# Mutating a minibinder against a TetR family regulator

The target was a TetR family transcriptional regulator from Pseudomonadota.

Target sequence: MQLDITDFPLVWMRRDGAAGSHDDALFAQFEALLARQQAFVILSEDGLDEDGHAHPQEERKRAVLWMKRHKAALRAYIQGMVLVEPSAAKRLAGKAFAVMFGQFWGYPLHFGTSRDDALDIAQHLLRAWLPPQLPSGNTAMHQ

Starting binder sequence: DDEDEDEEEELKRLLKLMLRAVRKLIREIRKEGRSVEVEFNPKALVSFARLFVDMMGFDPDAAERLIKKFAKRLKELKEEQ

A model of the two together, with the target as the first chain:
């Protein structure tokens, strides 16, 4: 799994299907994003399906511990995660799941009907965010 | 050490929260005169629950009993008036 930051603050999470993907590389990418101290949104087109080869349980536990350790920063800068899900039945089920997801991770989960819909959702989430502070003497970043 | 029991209790709590959200959604579908049979898919919700078990780092085999119970509750909710 890899983060595509080409269109930051839109951050696409993609499965790269390469054997030997490393969670340490993903954690380092997330840490670099958090160090920017800027709001971003995570988007994914991969849907609900997992590949047939689950990660070892120790790797999953490490991921959960990493996320809990960084929970405050993740909540401060991740404005949401938006999954592209064309199936209306899965989006409806996803609404119920999103309640659980938000309680656990502290940032919202949304489902877009298409890539374009997901981008619209992400842009709305980003427009609502205000930076924790403004640099003194520079006002060019205003609307 | 009973850390696995704490995770099991958290999973139980989160699945109950999800069931509450599902009940609300079903109620809204019926209020609008829409068909729960057509629009509501318990299999998708079970898949979400299994995904969440994976995201929590919880052993899927250890969680299987709770997921089966959750699936049964979803079927019951779908069949209510």
């Amino acid at each position: 799994m890899q983060l595509d930051i080409t269109d930051f603050p839109l951050v696409w999470m993609r499965r790269d299907g390469a054997a030997g993907s490393h969670d340490d590389a993903l954690f380092a990418q997330f840490e670099a994003l958090l160090a920017r101290q800027q709001a971003f949104v995570i988007l994914s087109e991969d849907g609900l399906d997992e590949d047939g080869h689950a990660h070892p349980q120790e790797e999953r536990k490490r991921a959960v511990l990493w996320m809990k350790r960084h929970k405050a920063a993740l909540r401060a800068y991740i404005q949401g995660m938006v999954l592209v899900e064309p199936s209306a039945a899965k989006r409806l089920a996803g609404k119920a799941f999103a309640v659980m997801f938000g309680q656990f991770w502290g940032y919202p989960l949304h489902f877009g009907t298409s890539r374009d819909d997901a981008l619209d959702i992400a842009q709305h989430l980003l427009r609502a965010w205000l930076p924790p502070q403004l640099p003194s003497g520079n006002t060019a970043m205003h609307q | 050490d009973d850390e696995d029991e704490d995770e099991e209790e958290e999973l139980k709590r989160l699945l109950k929260l999800m069931l509450r959200a599902v009940r609300k959604l079903i109620r809204e579908i019926r209020k609008e005169g829409r068909s729960v049979e057509v629009e509501f898919n318990p299999k998708a919700l079970v898949s979400f629950a299994r995904l969440f078990v994976d995201m929590m780092g919880f052993d899927p085999d250890a969680a299987e009993r709770l997921i089966k119970k959750f699936a049964k509750r979803l079927k019951e909710l779908k069949e209510e008036q």

All structures and effects here came from comparing computed models of the complex, not from measurements.

## The first helix and the loop after the second

Round 1 put phenylalanine in place of Met18, a residue on the binder's first helix that lay against the target's Ala96, Phe97 and Met100. The mutation was predicted to stabilize the complex, and this variant became the template, the design on which further mutations were made. The ring touched the same residues, so it probably filled that hydrophobic patch more fully and rigidly than methionine had.

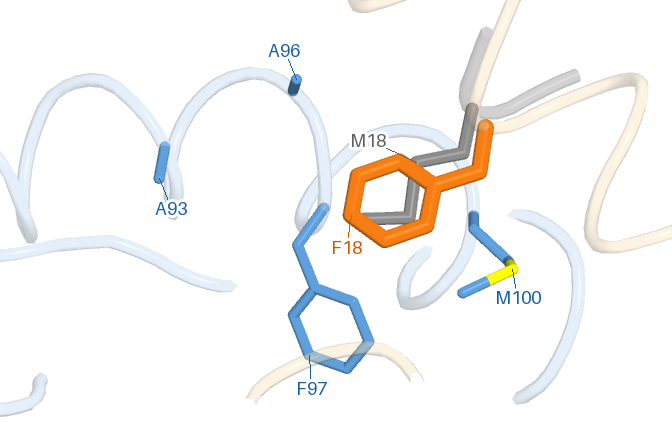
Phenylalanine (orange) in place of Met18 (gray), with target residues Ala93, Ala96, Phe97 and Met100 in blue. Dashes in these pictures mark polar contacts in a single prediction; some don't hold up in repeat predictions, and the text doesn't count them.

Round 2 tried arginine in place of Gly57, a loop residue that grazed the target's Arg60 and Val64, and glutamate in place of Lys75, which had no lasting target contact from the third helix. The predicted effect was strongly negative. The binder could not be placed reliably, so repulsion between the new arginine and target Arg60 is only a guess.

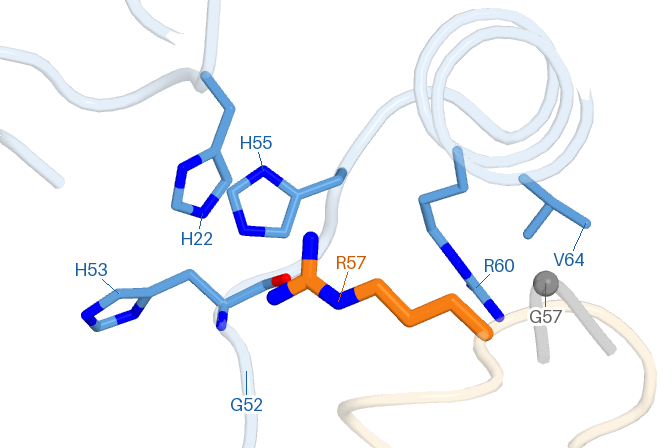
Arginine in place of Gly57, overlaid on the template's pose near target His55, Arg60 and Val64.

Round 3 combined leucine in place of Phe18, on the target's Ala96, Phe97 and Met100, with isoleucine in place of Phe58, a loop residue with a backbone hydrogen bond to target Arg60. The variant was expected to be a much weaker binder. Leucine kept the same neighbors, while Ile58 lost the hydrogen bond and only brushed target Gln57. Losing either ring could have been responsible.

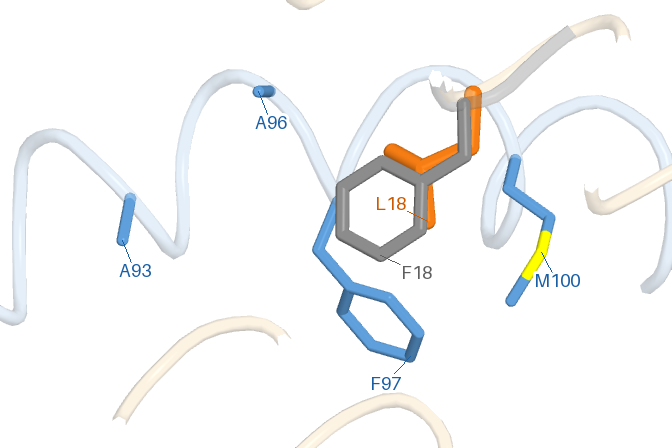
Leucine in place of Phe18, beside target Ala96, Phe97 and Met100.

## Along the second helix

In round 4, arginine went in place of Asp54, a second-helix residue in marginal contact with target Arg60. The predicted effect was positive, and Arg54 joined the template. It formed a salt bridge with target Asp49 and rested against Arg60, while binder Leu14 gained contact with target Phe104. The new charge pair apparently outweighed having two arginines close together.

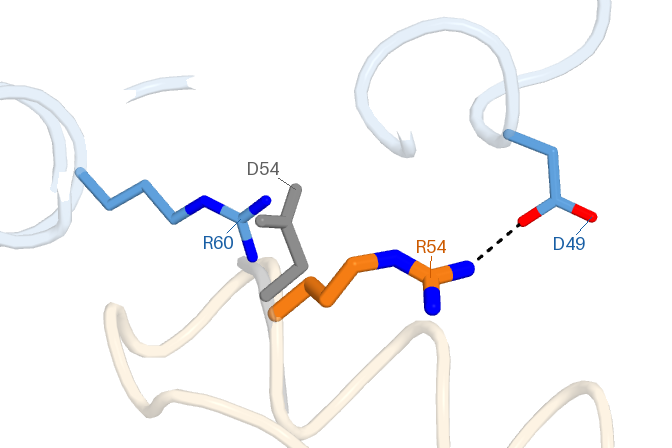
Arginine in place of Asp54, with target Asp49 and Arg60.

Round 5 introduced tyrosine in place of Phe48, which sat against the target's Ala93, Gly94, Phe97 and Phe111, and alanine in place of Met56, which touched target Phe104. Together they were predicted to stabilize the complex, and both were carried forward. Tyr48 kept the ring's contacts and added a hydrogen bond to the backbone of target Lys90. Ala56 still reached Phe104, now joined by binder Phe58, and binder Arg54 parted from target Arg60. The hydrogen bond or the room freed by alanine may have helped, but their effects were not separated.

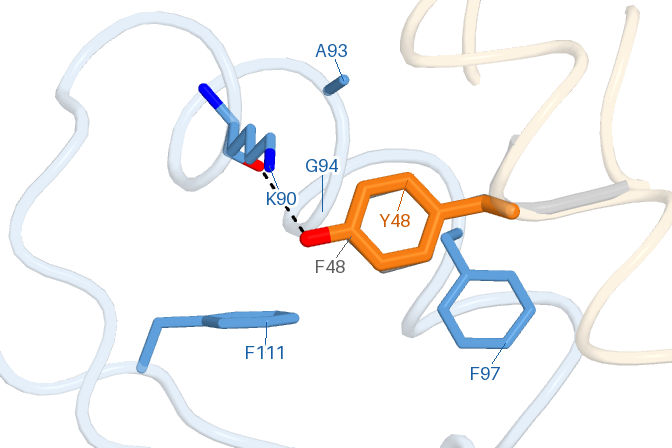
Tyrosine in place of Phe48, among target Lys90, Ala93, Gly94, Phe97 and Phe111.

Round 6 tested alanine in place of Met55, which contacted target Leu48 and Trp105, with proline in place of Asp59, a loop residue that skimmed target Gln57. The predicted effect was neutral, and the template stayed as it was. Ala55 made only faint contact with target Glu50 and Trp105, and Pro59 stayed near Gln57. The methionine's packing seemed dispensable, unless proline made up for its loss.

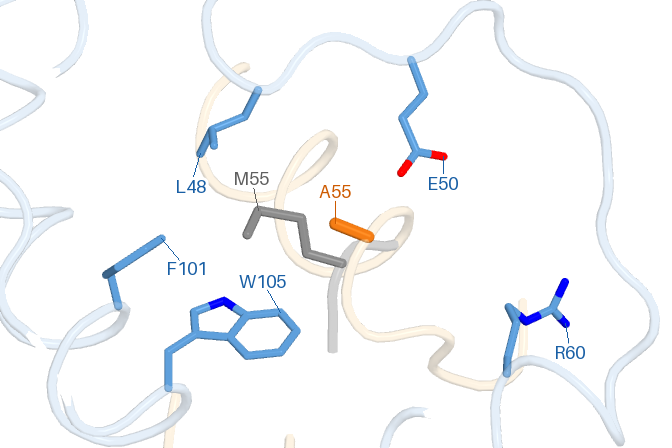
Alanine in place of Met55, near target Leu48, Glu50 and Trp105.

## The hydrophobic faces of both helices

Round 7 used alanine in place of Leu17, which lay on target Val99 and Gln103, and tyrosine in place of Ala44, which hardly reached target Ala93. The variant was expected to bind about as well as the template and was not kept. Ala17 gave up most of the leucine's contact, while Tyr44 met target Ala89 and Lys90. Either a loss and a gain cancelled, or neither position mattered much.

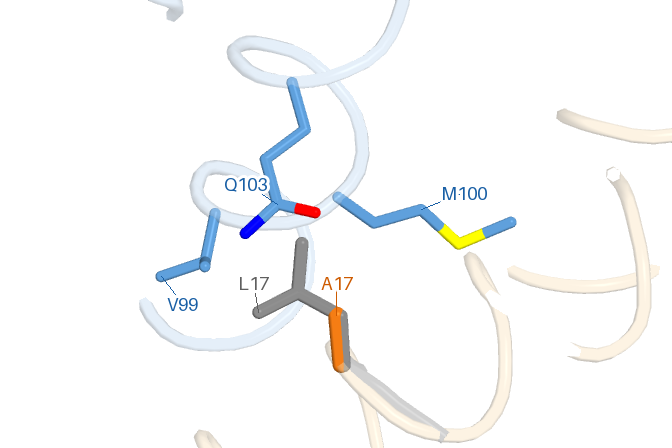
Alanine in place of Leu17, opposite target Val99, Met100 and Gln103.

Round 8 put isoleucine in place of Phe18, on the target's Ala96, Phe97 and Met100, and tyrosine in place of Asp59, at the edge of target Gln57. This pair was predicted to destabilize the complex severely. Ile18 touched the same patch, but binder Leu14 lost target Gln103, and binder Leu17 and Ala21 lost Val99. Tyr59 found no steady partner. A β-branched residue may have shifted the first helix, although the tyrosine could share the blame.

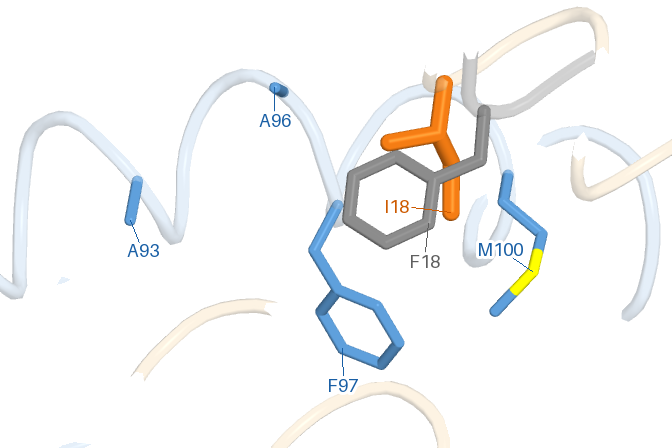
Isoleucine in place of Phe18, facing target Ala96, Phe97 and Met100.

For round 9, alanine went in place of Leu45, which touched target Ala93, and lysine in place of Arg54, the salt-bridge partner of target Asp49. Predicted stability was essentially unchanged, so neither was adopted. Lys54 preserved the bridge and added a backbone hydrogen bond with target Arg60, while Ala45 scarcely reached Ala93. This suggested that either positive side chain could serve at position 54.

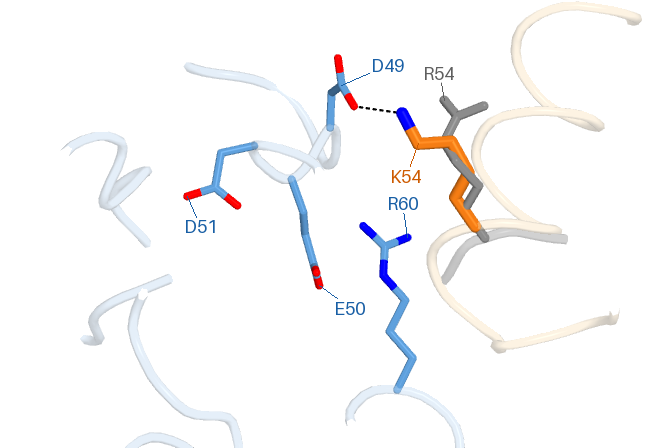
Lysine in place of Arg54, with target Asp49, Glu50, Asp51 and Arg60.

Round 10 paired valine in place of Ala44, just within reach of target Ala93, with methionine in place of Tyr48, which hydrogen-bonded to target Lys90 and touched Ala93, Gly94, Phe97 and Phe111. The result was expected to be neither a stronger nor a weaker binder, and the template stood. Met48 lost the hydrogen bond and Phe111 but covered the rest of the site, and both new residues touched Lys90. Added hydrophobic contact plausibly offset the losses.

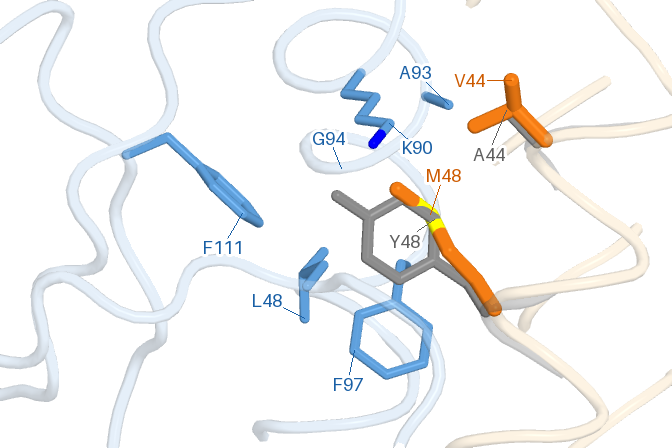
Methionine in place of Tyr48 and valine in place of Ala44, near target Lys90, Ala93, Phe97 and Phe111.

Round 11 put leucine in place of Phe18 and methionine in place of Phe52. Both rings had touched target Phe97 and Met100, with Phe18 also on Ala96 and Phe52 on Phe104. The predicted effect was negative. Leu18 retained its partners, but neither Met52 nor binder Phe58 reached target Phe104. The smaller side chains probably filled this aromatic surface less well.

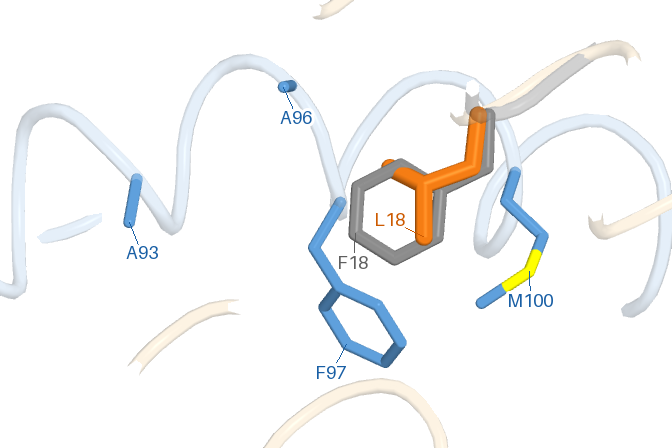
Leucine in place of Phe18, against target Ala93, Ala96, Phe97 and Met100.

In round 12, methionine in place of Phe52, the ring on target Phe97, Met100 and Phe104, came with proline in place of Arg54, which paired with target Asp49. A much weaker binder was predicted. The same Phe104 contacts disappeared, as did the salt bridge, and binder Leu51 and Met55 lost contact with target Asp49 and Leu48, respectively. Proline has no charge and cannot donate a helical hydrogen bond, so it may also have distorted the end of the second helix.

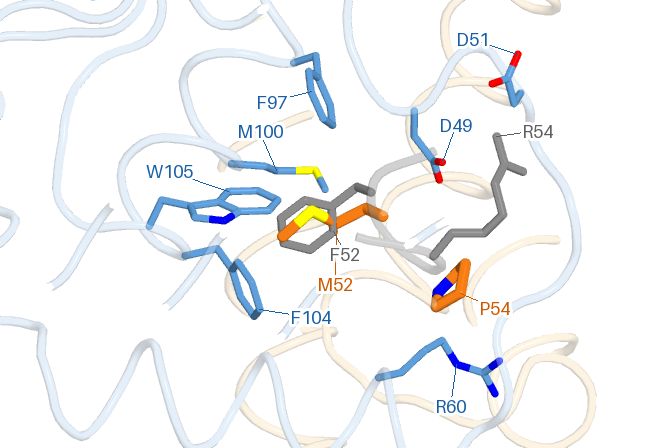
Methionine in place of Phe52 and proline in place of Arg54, with target Asp49, Phe97, Met100 and Phe104.

## The loop and the helix leading into it

Round 13 tried tyrosine in place of Gly57, which lightly touched target Arg60, Lys61 and Val64, and proline in place of Asp59, which grazed target Gln57. The variant was expected to be a stronger binder and became the template. Tyr57 hydrogen-bonded to target Asp23, made a backbone hydrogen bond with Arg60, and nestled among Phe27, His55, Ala63 and Met67. Pro59 leaned on target Arg60, which also gained salt bridges from binder Asp4 and Glu7. The tyrosine seemed to occupy a partly hydrophobic, partly polar pocket that glycine could not fill.

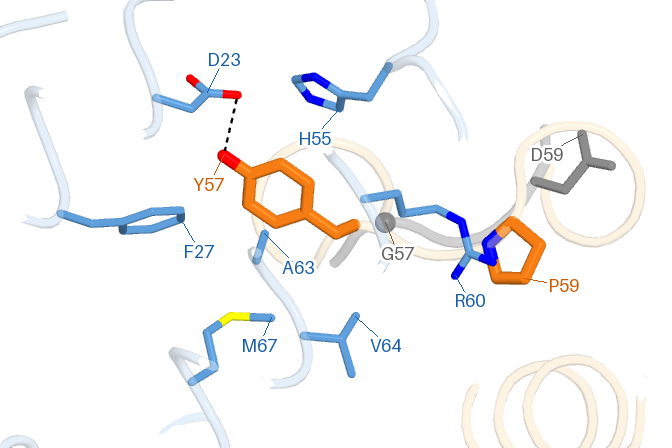
Tyrosine in place of Gly57 and proline in place of Asp59, with target Asp23, Phe27, His55, Arg60 and Met67.

Round 14 put leucine in place of Tyr48, which bonded to the target's Lys90 backbone and lay on Ala93, Gly94, Phe97 and Phe111, and phenylalanine in place of Met55, which touched target Leu48. The mutations were predicted to destabilize the complex greatly. No dependable binding arrangement emerged, so contacts could not explain the result. Leucine may have fitted the tyrosine's site poorly, or a rigid ring at position 55 may have crowded the interface.

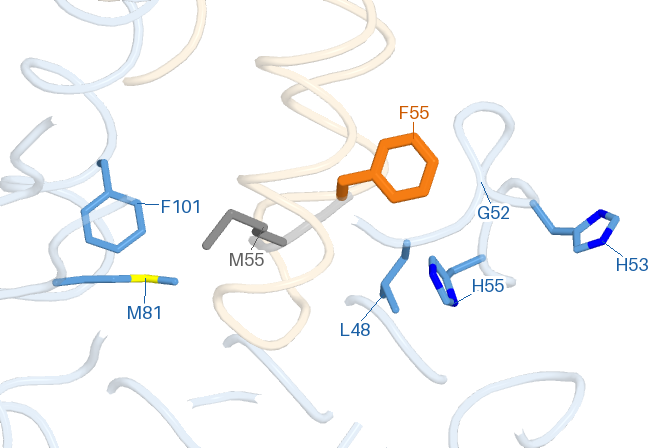
Phenylalanine in place of Met55, with target Leu48, His53, Met81 and Phe101.

Round 15 put glycine back in place of Tyr57, which occupied the pocket around target Asp23, Phe27 and Met67. The predicted effect was negative, and tyrosine stayed. Glycine only skimmed target Gln57, Arg60 and Val64, and binder Asp4 and Pro59 lost their contacts with Arg60. Because Pro59 was present in both designs, this comparison isolated a contribution from the tyrosine, which probably both filled the pocket and steadied its surroundings.

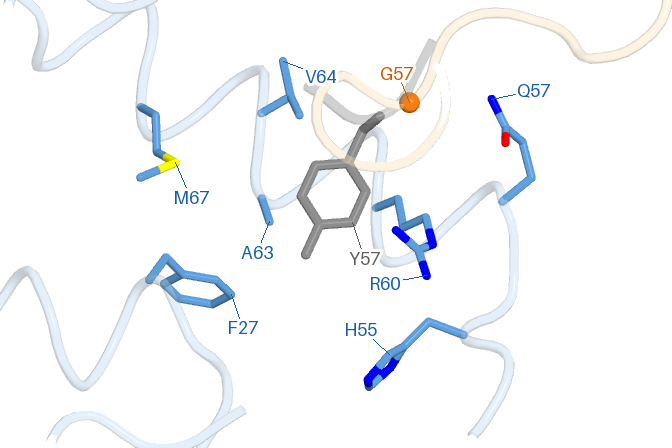
Glycine in place of Tyr57, near target Phe27, His55, Arg60 and Met67.

Round 16 combined isoleucine in place of Phe52, on target Phe97, Met100 and Phe104, with tryptophan in place of Ala56, also on Phe104. This design was expected to be a far weaker binder. Trp56 reached target Phe97, Phe101, Phe104 and Trp105, but Ile52 held only Phe97, and binder Leu17 lost target Val99 and Gln103. The bulky indole may have pushed the first helix away, or simply failed to replace what Phe52 had supplied.

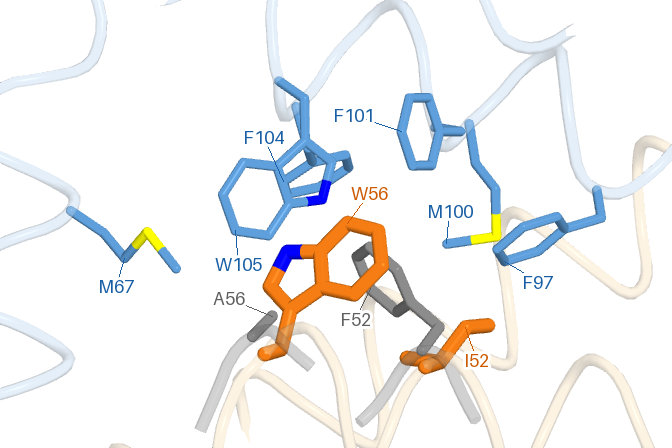
Tryptophan in place of Ala56 and isoleucine in place of Phe52, among target Phe97, Met100, Phe101, Phe104 and Trp105.

## What the target wants across the interface

The best design was the template from round 13, predicted to be a much stronger binder than the starting sequence. It carried Phe18, Tyr48, Arg54, Ala56, Tyr57 and Pro59.

Final binder sequence: DDEDEDEEEELKRLLKLFLRAVRKLIREIRKEGRSVEVEFNPKALVSYARLFVRMAYFPPDAAERLIKKFAKRLKELKEEQ

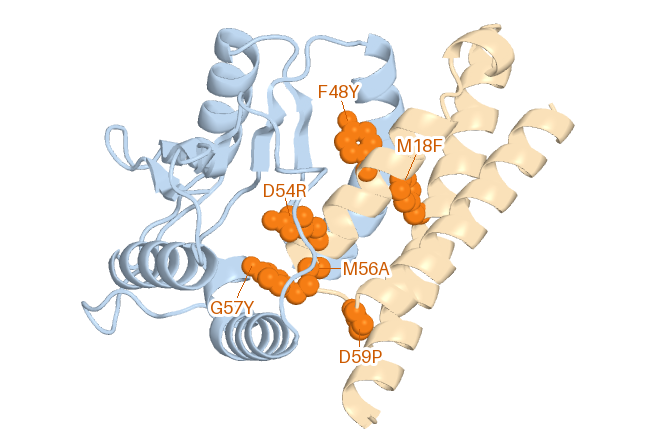
The final complex, with the target in pale blue, the binder in pale orange and the mutated side chains as orange spheres.

The predictions favored an aromatic core, with binder Phe18 and Phe52 covering the target's Ala96, Phe97, Met100 and Phe104. Every variant that traded either ring for an aliphatic side chain fared worse, though each carried a second mutation. Tyrosine suited binder position 48, where it could reach the target's Lys90 backbone, and methionine was tolerated there alongside Val44.

Around that core, the models preferred a positive side chain at binder position 54, facing target Asp49, and tyrosine at 57, reaching toward target Asp23 and Phe27. Alanine sufficed at 56 and proline fitted at 59, but neither was shown to help alone. Binder positions 17, 44, 45 and 55 accepted some substitutions with little net effect.

The changes to avoid, all seen only in paired mutations, were β-branched residues at binder positions 18, 52 or 58, proline at 54, arginine at 57, tryptophan at 56, and leucine at 48 together with phenylalanine at 55.